Biochemist: Our target is the sulfurtransferase TusD, and the binder is a nanobody.

Target sequence: MKYIYTVMVTSSIYSSQNSISSFIFSRTVLNLGHSIYSVFFYGDGIFNGVTTSNMKNVHYINIEEEWKKIHDLHNVKLYLCINSLIQRGVVTKNADLGKEKNKKNISKAFSIVGFSRFLKSVKKSNRFMQF

Starting nanobody, numbered sequentially along its chain: EVQLLESGGGLVQPGGSLRLSCAASGRTSSIIAMGWFRQAPGKGREFVATILVIGGVPYYGDSVKGRFTISRDNSKNTAYLQMNSLRAEDTAVYYCAAYAGSVSLRGNEADVAYWGQGTQVTVSS

Where is the site?

Structural biologist: It spans a hydrophobic helical face of TusD, including Phe118 and Val122, and the strand from Arg127 to Gln130. All structures and outcomes here are computed rather than measured, so real binding may differ. Mutations are always in the nanobody, and the residues they touch are TusD's.

Biochemist: We begin with Leu52 to Tyr in CDR2, plus Val103 to Gln and Ser104 to Asp in CDR3. What happens?

Structural biologist: Leu52 rests against Val122 and Phe128, Val103 pairs backbones with Phe128, and Ser104 hydrogen-bonds to Arg127. Predicted binding is much weaker than for the parent sequence, meaning the best design so far. No reliable pose emerges, perhaps because polar groups intrude around Phe128.

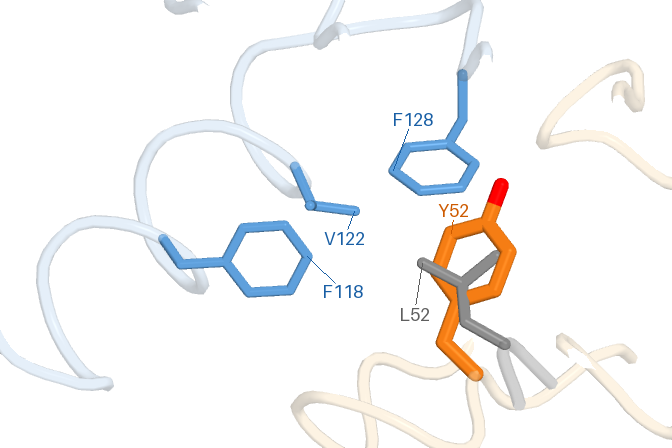
Leu52 to Tyr beside TusD's Phe118, Val122 and Phe128, with the old side chain gray, the new orange and target residues blue. The close-ups each come from a single predicted structure, whose polar contacts are dashed; some don't hold up in repeat predictions, and the text doesn't count them.

Biochemist: What about Ser104 to Gly alone, removing the hydroxyl that reaches Arg127?

Structural biologist: Predicted binding is improved, and this becomes the parent sequence. Glycine only grazes Asn126 and Arg127, so the contacts don't explain the gain.

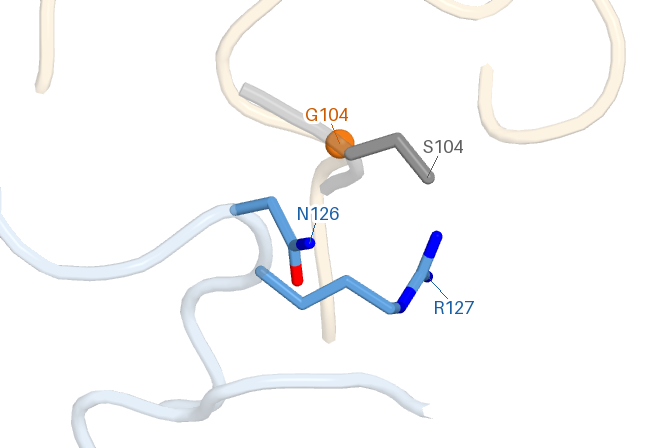
Ser104 to Gly near TusD's Asn126 and Arg127.

Biochemist: And Gly101 to Pro with Gly104 to Thr, both in CDR3?

Structural biologist: Gly101 shares a backbone hydrogen bond with Gln130, while Gly104 makes little contact. Predicted affinity is far lower. Proline keeps that bond and meets Met129, and threonine bonds to Arg127, but CDR2 loses contacts with Phe118 and Leu119. A stiffer CDR3 may tilt the nanobody.

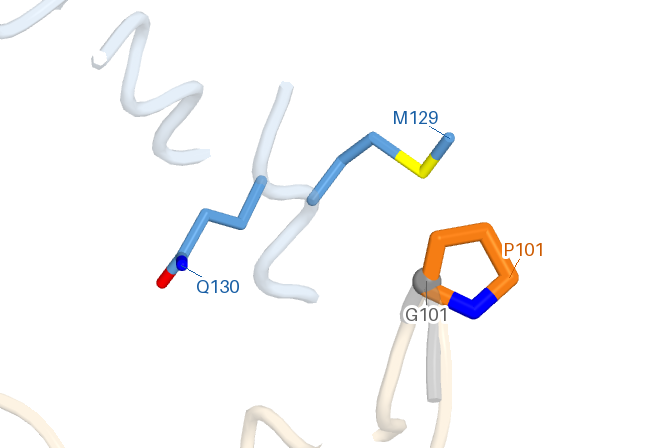
Gly101 to Pro beside TusD's Met129 and Gln130.

Biochemist: Next come Ile32 to Leu in CDR1, and Gly55 to Thr and Val57 to Ala in CDR2.

Structural biologist: Ile32 touches Phe128 and Gln130, Gly55 skims Phe115 and Phe118, and Val57 covers Phe118, Leu119 and Val122. Predicted binding is greatly reduced, and the placement is uncertain. Alanine may cover the helix poorly, though the effects can't be separated.

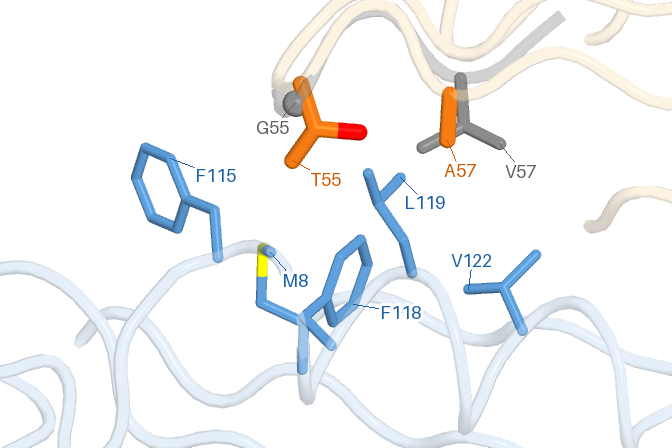
Gly55 to Thr and Val57 to Ala near TusD's Phe115, Phe118, Leu119 and Val122.

Biochemist: How do Ser102 to Tyr and Asp111 to Trp fare in CDR3?

Structural biologist: Both original residues engage Arg127, serine by a hydrogen bond and aspartate by a salt bridge. Predicted binding is far weaker. Tyrosine keeps the hydrogen bond and reaches Tyr5 and Met129, but tryptophan finds no stable partner, making the lost salt bridge a likely cost.

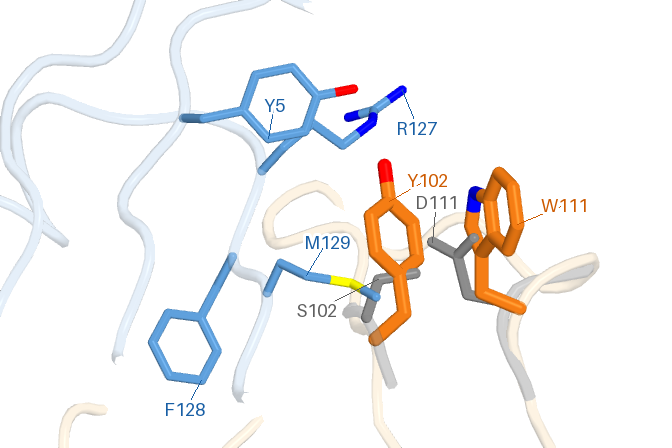
Ser102 to Tyr and Asp111 to Trp near TusD's Tyr5, Arg127 and Met129.

Biochemist: What of Val57 to Leu, against the helix, with Gly104 to Asp, beside Arg127?

Structural biologist: Predicted affinity is lower. Leucine trades Phe118 for Lys123, aspartate makes only glancing contacts, and the nanobody's Leu52 and Leu105 lose some packing. The larger side chains may disturb the fit.

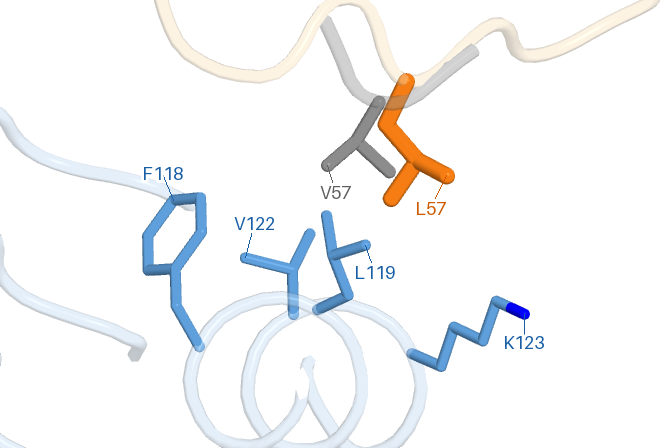
Val57 to Leu beside TusD's Phe118, Leu119, Val122 and Lys123.

Biochemist: And Leu52 to Arg by itself?

Structural biologist: Leu52 sits among Phe118, Val122 and Phe128. Predicted binding is sharply reduced, with no dependable pose. That nonpolar patch probably cannot compensate for burying a charge.

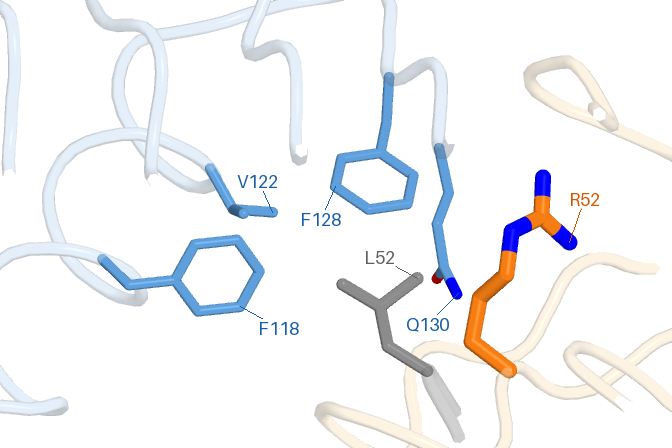
Leu52 to Arg beside TusD's Phe118, Val122 and Phe128.

Biochemist: The next round combines Gly101 to Leu, Ser102 to His and Val103 to Met.

Structural biologist: These positions hydrogen-bond to Gln130, Arg127 and Phe128, respectively. Predicted affinity is much lower, and the nanobody cannot be placed with confidence. Added bulk may obstruct backbone pairing with the strand.

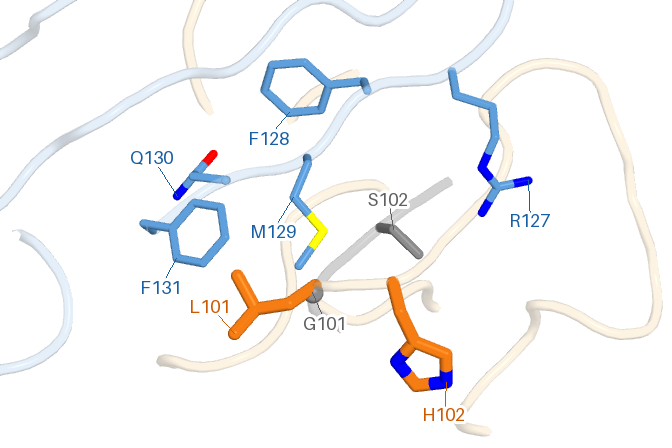
Gly101 to Leu and Ser102 to His, overlaid on the parent's pose along TusD's Arg127 to Phe131.

Biochemist: What about Ser102 to Thr, Val103 to Leu and Asp111 to Trp?

Structural biologist: Ser102 and Asp111 hold Arg127, and Val103 lies against Phe128. Predicted binding is much weaker. Threonine and leucine merely brush the strand around Met129, and tryptophan has no lasting contact. Losing both the backbone pairing and the salt bridge probably unseats CDR3.

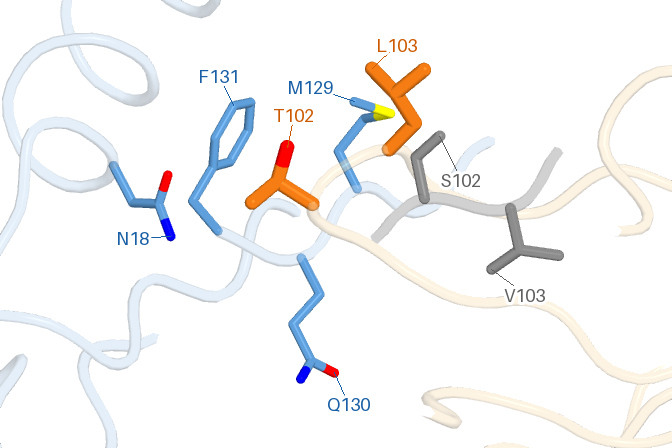
Ser102 to Thr and Val103 to Leu near TusD's Met129 and Gln130, with the parent overlaid on the new pose.

Biochemist: And Ser102 to Leu alone, replacing a hydrogen-bond partner of Arg127?

Structural biologist: Predicted binding is essentially unchanged, so the parent sequence stays. Leucine lies against Arg127 and Met129, and that packing may offset the lost bond.

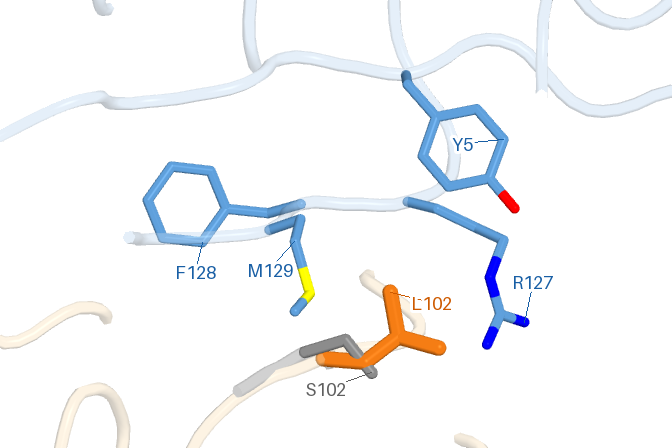
Ser102 to Leu beside TusD's Arg127 and Met129.

Biochemist: How about Ser102 to Asp, Leu105 to Tyr and Arg106 to Gln, all in CDR3?

Structural biologist: Ser102 bonds to Arg127, and Arg106 grazes Asn126. Leu105 nestles between Val122 and residues 125 to 128, pairing backbones with Asn126. Predicted affinity is far lower, without a trustworthy pose. Tyrosine may be too bulky there, but any of the three could contribute.

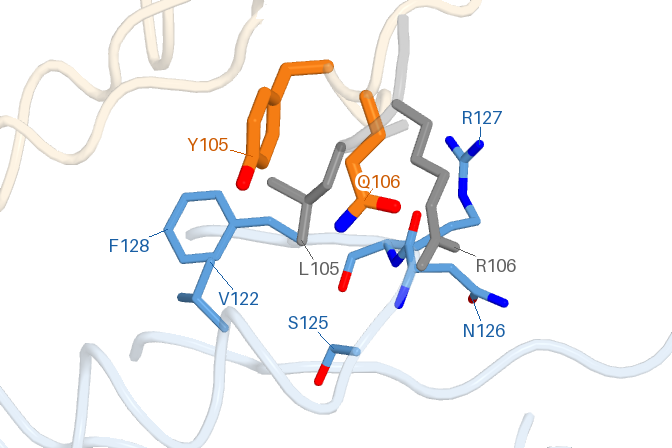
Leu105 to Tyr and Arg106 to Gln, overlaid on the parent's pose near TusD's Val122, Asn126 and Phe128.

Biochemist: Back in CDR2, what do Ile54 to Pro and Gly56 to Asn do?

Structural biologist: Ile54 touches Met8 and Tyr42, while Gly56 has no regular partner. Predicted binding is stronger, and both mutations join the parent sequence. Proline keeps Met8 and exchanges Tyr42 for Phe118 and Phe128, although the nanobody's Val57 loses Leu119. Asparagine makes no consistent contact. Packing on the two phenylalanines may explain the gain, but either mutation could also shape the loop.

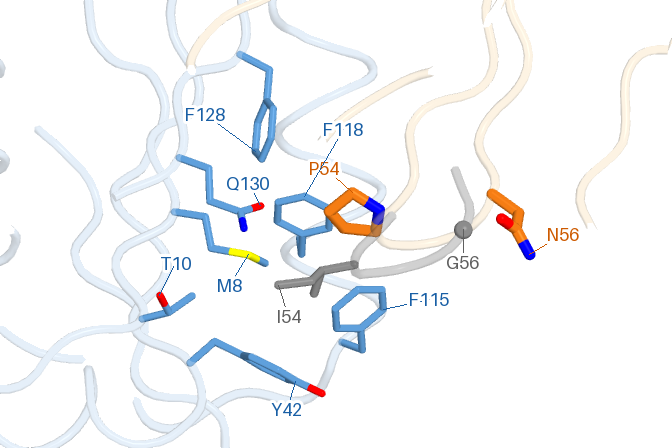
Ile54 to Pro and Gly56 to Asn near TusD's Met8, Tyr42, Phe118 and Phe128.

Biochemist: Then Ile32 to Lys, Pro54 to Tyr and Leu105 to Arg?

Structural biologist: All three outgoing residues touch Phe128. Predicted binding is greatly reduced. Tyrosine reaches Phe40, Tyr42 and Phe115, and arginine bonds to Lys123's backbone, but lysine keeps only Gln130. None retains Phe128, and the nanobody's Val103 stops packing there too, so uncovering that ring plausibly outweighs the additions.

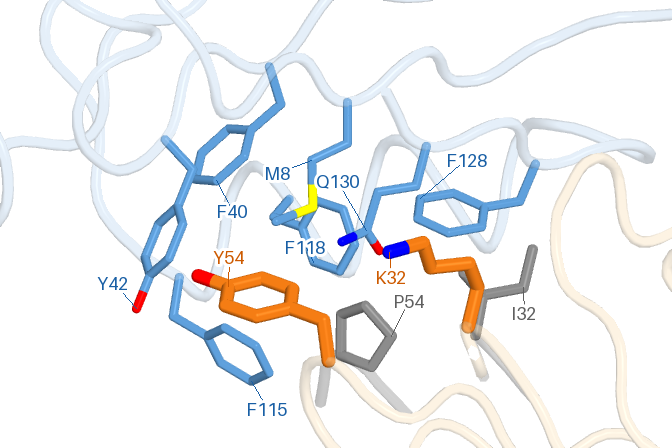
Pro54 to Tyr and Ile32 to Lys near TusD's Phe40, Tyr42, Phe128 and Gln130.

Biochemist: What about Ser102 to Leu, Gly104 to Thr and Asn108 to Ser in CDR3?

Structural biologist: Ser102 bonds to Arg127, which the other two only skim. Predicted affinity is higher, and all three carry forward. Leucine contacts Arg127 and Met129, threonine both packs against and hydrogen-bonds to Arg127, and Ser108 has no steady partner. Since Leu102 alone was neutral earlier, threonine may complement it by restoring a bond, though its contribution isn't isolated.

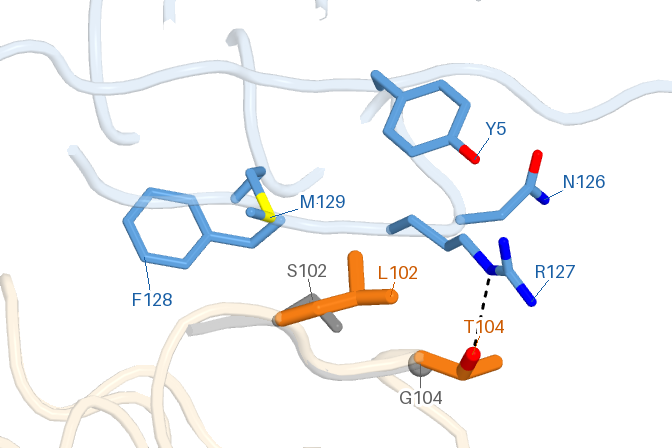
Ser102 to Leu and Gly104 to Thr beside TusD's Arg127 and Met129.

Biochemist: And Ile32 to Lys, Leu52 to Trp and Leu105 to His?

Structural biologist: Ile32 and Leu52 both contact Phe128, while Leu105 lies along Asn126 and Arg127. Predicted binding is far weaker, with no convincing pose. Extra charge and bulk probably disrupt the hydrophobic cluster.

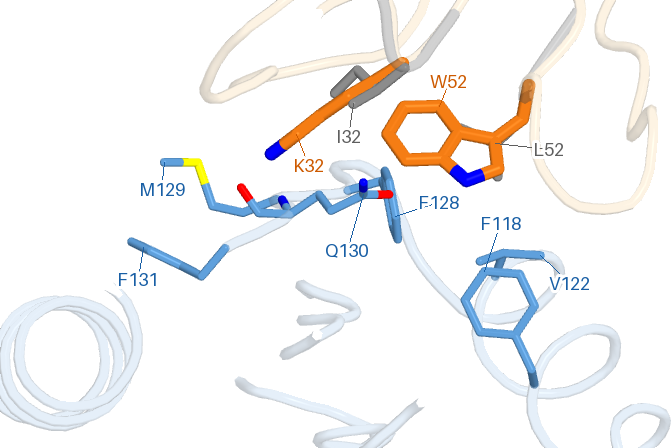
Leu52 to Trp and Ile32 to Lys, overlaid on the parent's pose near TusD's Phe118, Val122 and Phe128.

Biochemist: Another round brings Val57 to Tyr, Val103 to Ile and Thr104 to Asn.

Structural biologist: These positions engage Val122, Phe128 and Arg127, respectively. Predicted affinity is much lower. Tyrosine adds Leu119 and Lys123, and isoleucine preserves valine's contacts, but asparagine scarcely reaches Arg127. That loss or crowding may matter, though the contacts don't explain so large a drop.

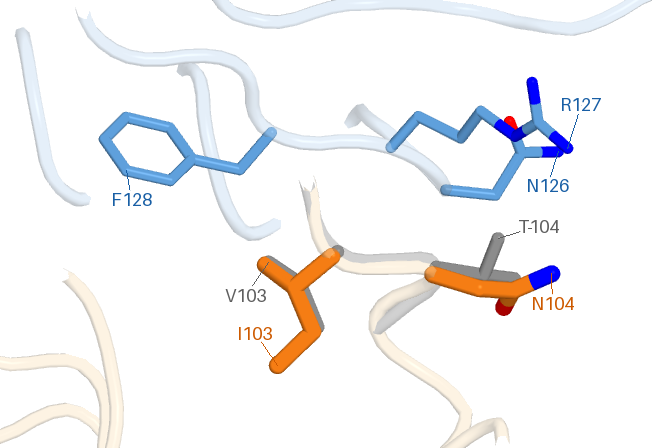
Val103 to Ile and Thr104 to Asn beside TusD's Asn126, Arg127 and Phe128.

Biochemist: What about Ile32 to His, where isoleucine touches Phe128 and Gln130?

Structural biologist: Predicted binding is about unchanged, and the parent sequence stands. Histidine keeps only Gln130, and the nanobody's Gly101 loses its backbone bond. Its Leu102 gains Tyr5 and its Leu105 regains Ser125 and Phe128, which may compensate.

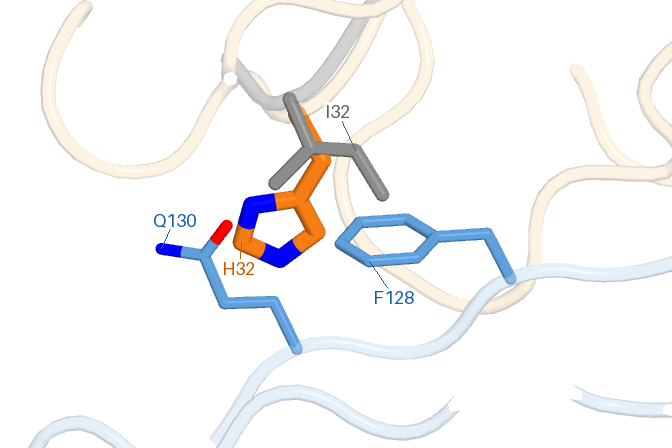
Ile32 to His beside TusD's Phe128 and Gln130.

Biochemist: Which design comes out best overall?

Structural biologist: The one with Pro54, Asn56, Leu102, Thr104 and Ser108. Its predicted binding is far stronger than the starting nanobody's, and its interface is modelled with confidence.

Final sequence: EVQLLESGGGLVQPGGSLRLSCAASGRTSSIIAMGWFRQAPGKGREFVATILVPGNVPYYGDSVKGRFTISRDNSKNTAYLQMNSLRAEDTAVYYCAAYAGLVTLRGSEADVAYWGQGTQVTVSS

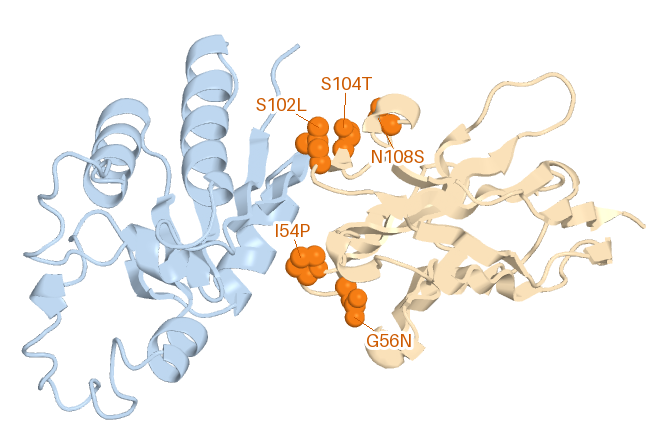
The whole final complex, with TusD pale blue, the nanobody pale orange and side chains that differ from the start as orange spheres.

Biochemist: So what does this target want from a binder?

Structural biologist: The predictions favor compact nonpolar side chains over TusD's Phe118, Val122 and Phe128, supplied by the nanobody's Leu52, Pro54, Val57 and Val103, with Tyr59 hydrogen-bonding to the target's Val122 backbone. Nanobody position 32 accepts isoleucine or histidine.

They also favor a CDR3 whose Gly101, Val103 and Leu105 pair backbones with TusD's Gln130, Phe128 and Asn126, while Leu102 and Thr104 offer the target's Arg127 both packing and a hydroxyl.

The clearest thing to avoid is arginine at nanobody position 52. Combined mutations also argue, less directly, against replacing Asp111, enlarging positions 57, 101 or 103, or putting aromatic or charged groups at 105.